A cysteine at the tip of a glycine-rich loop marks this site on the target, an HMA domain-containing protein from Brachyspira. Nearby lies a stretch rich in glutamate. The binder is an antibody Fv with a heavy chain (HC) and a light chain (LC). All structures and binding effects described here come from computational prediction, not experiment.

Target sequence: MKNVTIKIKGMGCQNCVKAVTEELSALDGVSKVNVSLENACAEVEYDESKVSTDKMLDTIKELEYEPSL

Starting design: VH: EVQLVESGGDLVKPGGSLKLSCAASGFTVSTGPMSWVRQTPDKRLEWVATILKSGSAKYYPDTVKGRFTISRDNAKNTLYLQMSSLKSEDTAMYYCTRREKIDKEVLYVEEYWGQGTSVTVSS VL: NIMMTQSPSSLAVSAGEKVTMNCKSSQSLYNEEYQRNYLAWYQQKPGQSPKLLIYWESDRLSGVPDRFTGSGSGTDFTLTISSVQTEDLAVYYCHQNLDKIILTFGGGTKLEIK

Predicted structure:
């Protein structure tokens, strides 16, 4: 299990937090997601053999936000 | 060119069911969020449902939750709205919508709308 | 949820007159990182679907005439039409883009030409 912090530009509401949380949690290999509106980031615990950080970034981009590591 | 064509609107009695369709061209329905928005007779625009790219994440307001289901068929490039337990307040023009990114912008703001399909719920 | 309130609900003017309509959001639409407001304006002409006019509060979509001006900050926004034309007869809606899931619109301002 690894941990990553993903910076997220463009979030500004609790539904934004909910959507990012749900879409990242749906990825196979993601075990824990903590999205912070105040810190503009997502903290993700994951199995690196099942999911990549690039997949996480792509997931957030498709929600119309700008992620970075 | 993005095109959205809604169909399946009809006159139904309270308690009835309808399935609305939204045929898409110029983009693939599975590549991003899509929504249903309805316009009531007083011209208010009311959000009805959103489906995310994963297809398992679906969102509804409390007014329709449990009665309406958004779905899509990727092979037919079509979005659906299954409506049940219809009420008179569900009377509206129903639009499907898709946001697109404006060229060279980071913002998805251009909401493409179909022509709408009319649903009337009346005794 | 972000609530959007528009005023007035309707207004009527003569062609060539200036009109101003207002929109309030229940929370700030300002994003510090982009230094922009997540506010859009839509126009719906009779028998048509809504069409985007203004995004990022004040940026006109390509092809939108200069007479349409968006302004405001945070929670208070204005659409101004400097010299109304007969083809501007429509309902105008403000729309927030901060929430990517829930599409919320103002109640609309109906513009009529005397």

Numbering is sequential along each chain, with no antibody scheme applied. Binder residues carry HC or LC, and unprefixed residues belong to the target. Initially, the LC covers the loop around G10, G12 and C13, while the HC meets L63, E64 and E66.

## Variant 1

With HC P33M and HC D103T, predicted affinity rises. In CDR-H1, proline only grazes E64, whereas the longer, flexible methionine packs against it. HC K53 and HC S54 also gain backbone hydrogen bonds with E62. HC 103 makes no lasting contact as either residue, though removing an acid may suit this acidic surface. Both mutations enter the working design.

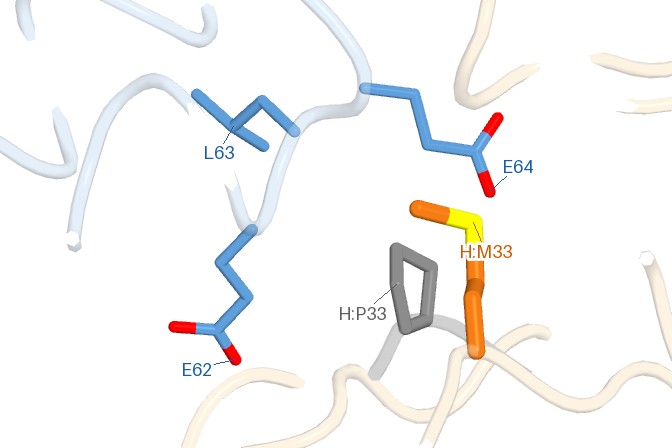
HC P33M near E62, L63 and E64, with the old side chain gray, the new one orange and target residues blue. These views use one predicted model apiece and draw its polar contacts as dashes; the text goes by what most predictions agree on, which may be fewer bonds.

## Variant 2

HC S54D with HC Y108R is predicted to diminish binding. In CDR-H2, aspartate keeps the backbone bond to E62 but replaces serine's other hydrogen bond with a probably repulsive pairing of acids. In CDR-H3, arginine loses tyrosine's packing on E64, and the HC R99 salt bridge to E64 disappears.

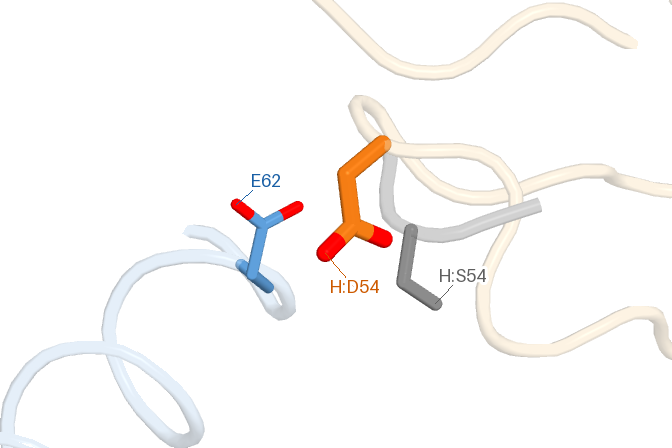
HC S54D beside E62.

## Variant 3

Predicted affinity falls sharply with HC Y108K and LC Q27Y. Lysine fails to hold E64 despite its complementary charge. In CDR-L1, the glutamine amide hydrogen-bonds to the G12 backbone, while the bulkier tyrosine finds no stable partner.

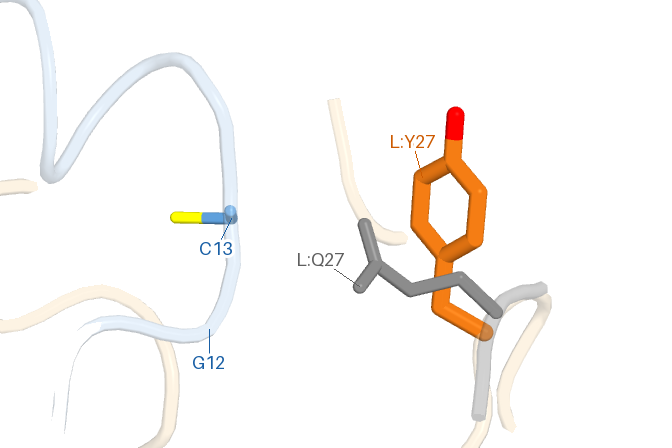
LC Q27Y with G12 and C13.

## Variant 4

HC K104S and LC E33S leave predicted affinity essentially unchanged. HC 104 has no lasting target contact before or after. Serine at LC 33, in CDR-L1, still packs on K9 and adds a hydrogen bond to the G10 backbone, without evident net benefit. Neither mutation is kept.

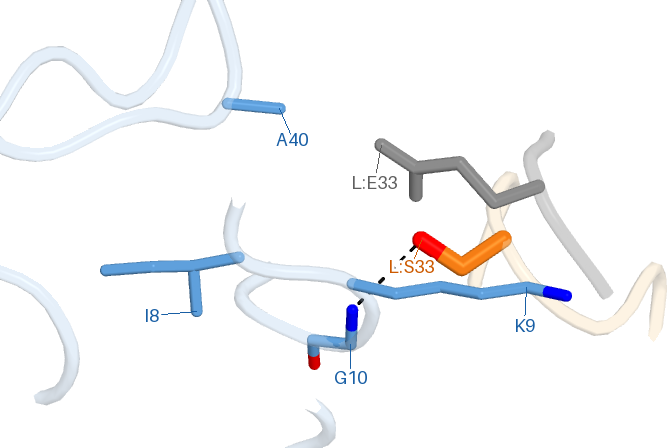
LC E33S near K9 and G10.

## Variant 5

Combining HC Y59N with LC N31E is predicted to diminish binding. The CDR-H2 tyrosine hydrogen-bonds to E23, which asparagine is probably too short to reach. Glutamate at LC 31 only brushes G10. LC E33 gains a salt bridge with K9, but LC Y34 stops packing on K9 and G10.

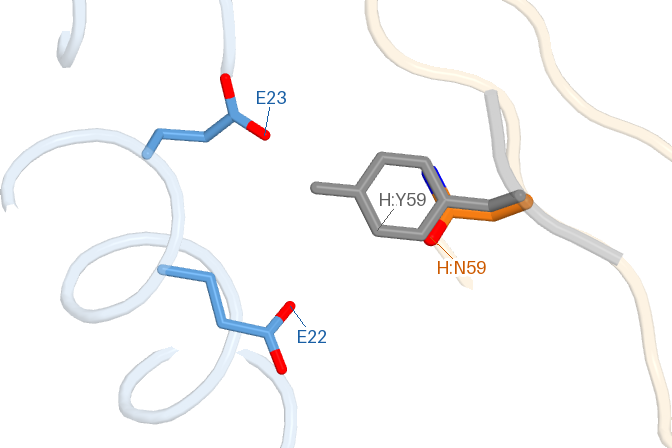
HC Y59N with E22 and E23.

## Variant 6

For HC Y108I with LC K100R, predicted affinity falls. Isoleucine is hydrophobic but does not reproduce the tyrosine's packing on E64. In CDR-L3, lysine lies against both E64 and Y65; arginine keeps the Y65 contact but trades E64 packing for a hydrogen bond to its backbone.

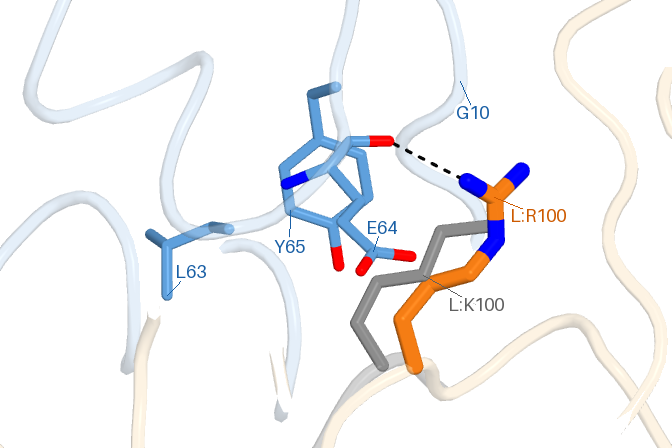
LC K100R near L63, E64 and Y65.

## Variant 7

LC Y38L and LC K100R together are predicted to diminish binding. Leucine has no hydroxyl to maintain the CDR-L1 tyrosine's hydrogen bond to the G10 backbone. Arginine again rests on Y65 without packing on E64, suggesting that lysine's shape matters as well as its charge.

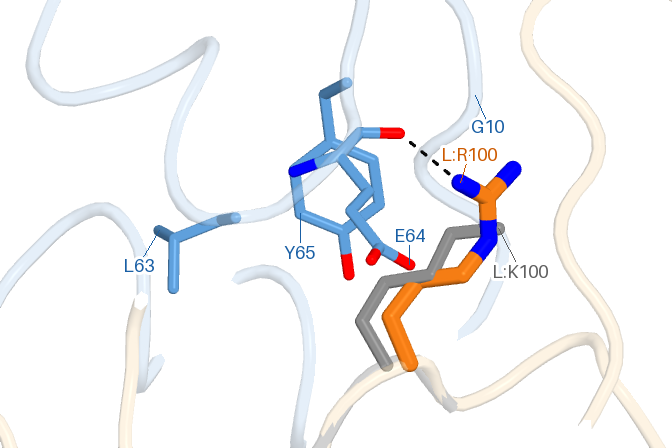
LC K100R with G10, E64 and Y65.

## Variant 8

Predicted affinity falls when HC Y108D accompanies LC I102A. Aspartate loses the E64 contact and brings negative charge toward an acidic region. LC 102, in CDR-L3, only skims N15 either way. Elsewhere, CDR-H2 loses packing and backbone bonds at E62.

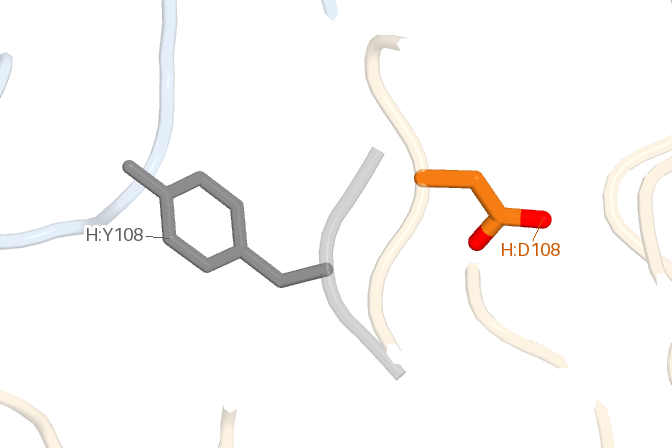
HC Y108D, with the old binder laid onto the new pose and no target residue close enough to draw.

## Variant 9

HC L52E with HC V106R is predicted to diminish binding severely. The original leucine in CDR-H2 packs on E62 and L63, and the valine in CDR-H3 on E66. The variant cannot be placed reliably, so its contacts are unknown. Repulsion between the new glutamate and E62 is one plausible cause.

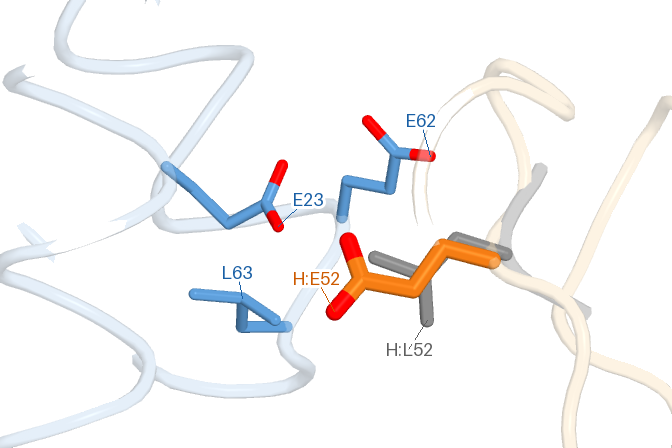
HC L52E near E23, E62 and L63, with the variant laid onto the earlier design's pose.

## Variant 10

With HC Y59L and LC Y34W, predicted affinity falls steeply. Leucine cannot hydrogen-bond to E23. In CDR-L1, tyrosine packs on K9 and G10 while hydrogen-bonding to E66, whereas tryptophan merely packs on E66. Both mutations remove a hydroxyl suited to a target carboxylate.

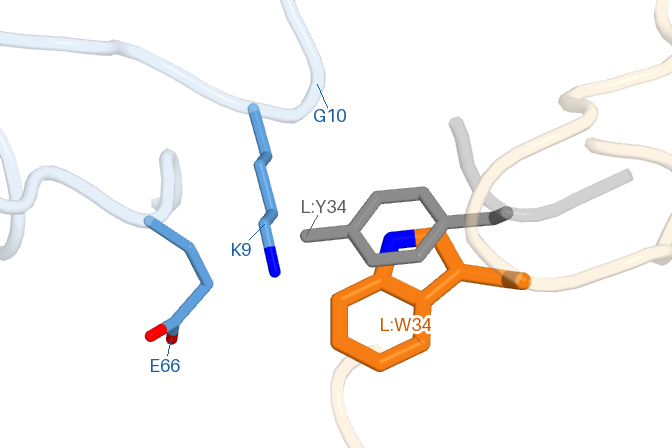
LC Y34W with K9, G10 and E66.

## Variant 11

LC N31L and LC L98I are predicted to boost binding. In CDR-L1, leucine packs on G10, which asparagine scarcely reaches. In CDR-L3, isoleucine preserves packing on G12 and C13. Glycine leaves the backbone exposed, so nonpolar side chains may fit closely here, although the two contributions cannot be separated. Both join the working design.

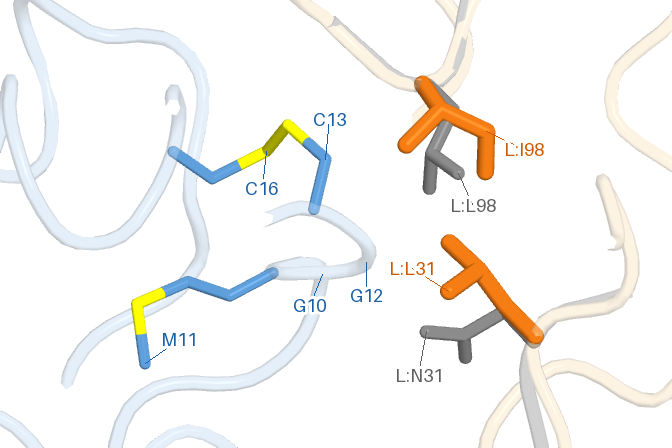
LC L98I and LC N31L around G10, M11, G12 and C13.

## Variant 12

Predicted affinity falls with HC Y59S and HC Y108F. Serine offers a hydroxyl but loses E23, probably for lack of reach. Phenylalanine keeps the ring yet loses E64, hinting that the hydroxyl helps position HC Y108.

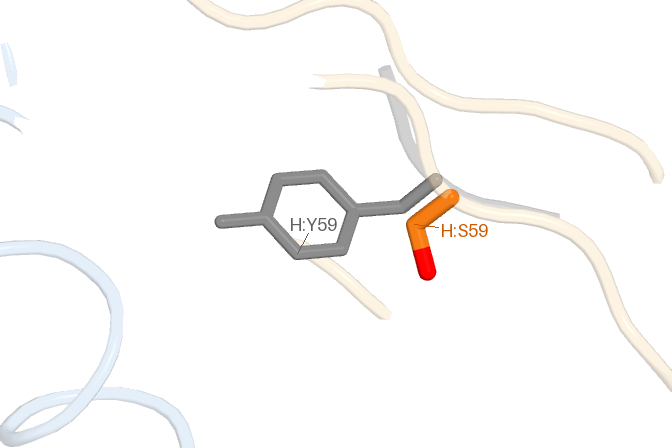
HC Y59S, with the old binder laid onto the new pose and no target residue within drawing range.

## Variant 13

The pair HC Y108H and LC I98S is predicted to diminish binding greatly. Histidine also loses E64, and HC R99 stops packing there. Small, polar serine gives up isoleucine's packing on G12 and C13, leaving only glancing contact with C13 and C16.

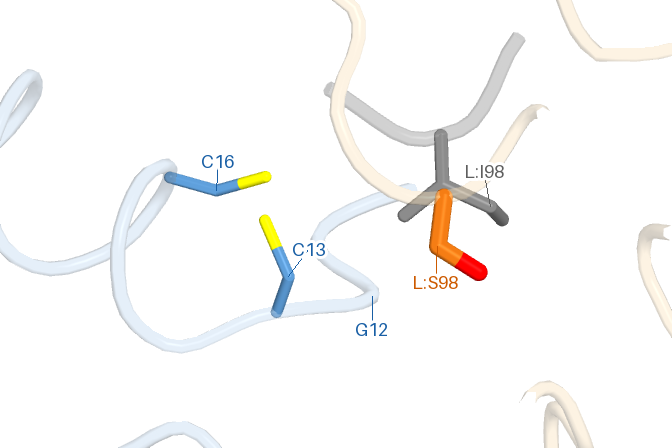
LC I98S with G12, C13 and C16.

## Variant 14

With HC L52T and LC I98R, predicted affinity falls. The shorter threonine retains E62 but loses hydrophobic L63. Arginine packs on G12 and hydrogen-bonds to its backbone, but leaves C13, while LC Q27 loses its own bond to G12. The new polar contact apparently cannot offset these losses.

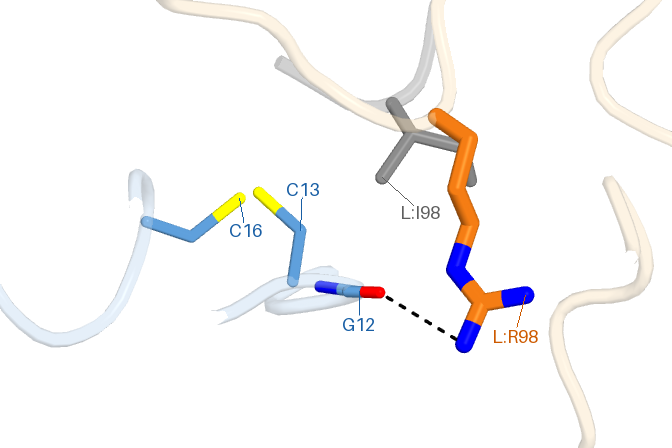
LC I98R near G12, C13 and C16.

## Variant 15

LC Q27N with LC D99W brings a large fall in predicted affinity. Asparagine, shorter than glutamine, loses G12. In CDR-L3, aspartate packs on C13 and hydrogen-bonds to N15; tryptophan instead spreads over N15, C16 and A19, with hydrogen bonds involving backbone at N15 and Y65. HC packing on L63, E64 and E66 is lost in part, so the bulky ring may shift the whole interface.

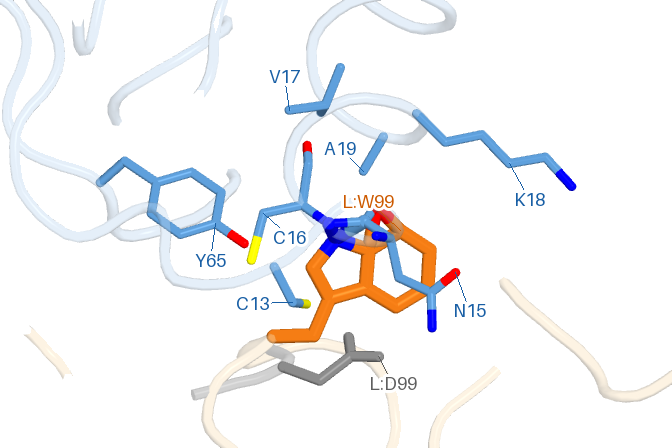
LC D99W with C13, N15, C16, A19 and Y65.

## Variant 16

HC K53G and LC E33S are predicted to boost binding. By this stage, the CDR-H2 lysine makes only marginal contact with E62. Glycine restores a backbone hydrogen bond there, perhaps through added flexibility. Serine keeps the K9 packing but loses glutamate's bond to the G10 backbone. The neutral result of variant 4 points toward the glycine as the cause, though the background differs. Both mutations are kept.

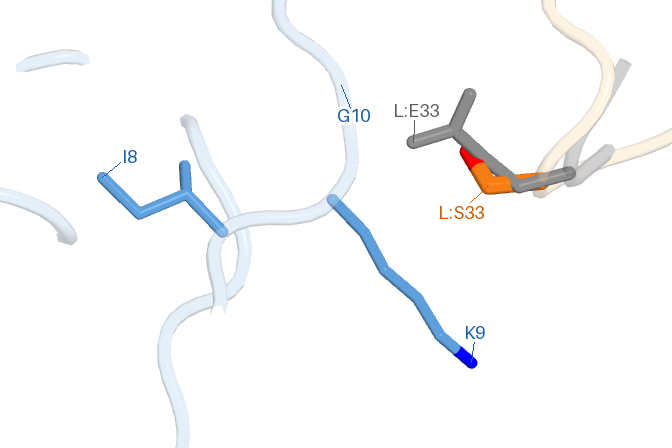
LC E33S beside I8, K9 and G10.

## The resulting design

Variant 16 is the best overall, with a confidently modelled interface and predicted affinity far above that of the start. It carries HC P33M, HC K53G, HC D103T, LC N31L, LC E33S and LC L98I.

Final design: VH: EVQLVESGGDLVKPGGSLKLSCAASGFTVSTGMMSWVRQTPDKRLEWVATILGSGSAKYYPDTVKGRFTISRDNAKNTLYLQMSSLKSEDTAMYYCTRREKITKEVLYVEEYWGQGTSVTVSS VL: NIMMTQSPSSLAVSAGEKVTMNCKSSQSLYLESYQRNYLAWYQQKPGQSPKLLIYWESDRLSGVPDRFTGSGSGTDFTLTISSVQTEDLAVYYCHQNIDKIILTFGGGTKLEIK

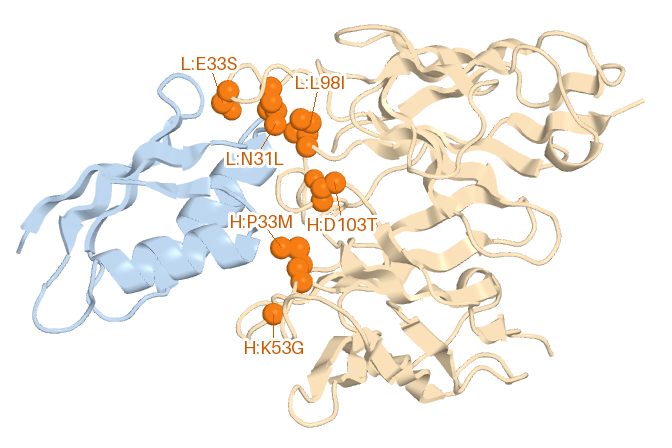
The final complex, with the target pale blue, the binder pale orange and side chains that differ from the start as orange spheres.

## What the target wants

Because mutations come in pairs, preferences at single positions remain inferences. At the glycine-rich loop, the predictions favor aliphatic side chains: LC L31 on G10 and LC I98 on G12 and C13. Around them, LC Q27 bonds to the G12 backbone, LC D99 to N15, and LC Y34 to E66.

Along E62, L63 and E64, they favor nonpolar packing from HC M33 and HC L52, with HC G53 and HC S54 hydrogen-bonding to E62. E64 is held by the HC R99 salt bridge and by packing from HC Y108 and LC K100, while HC Y59 reaches E23.

The predictions argue against new acids near E62 and E64, polar or charged residues at LC 98, bulk at LC 99, and replacing the interface tyrosines. Opposite charge alone appears insufficient: at HC 108, no substitute tested keeps the contact that tyrosine makes.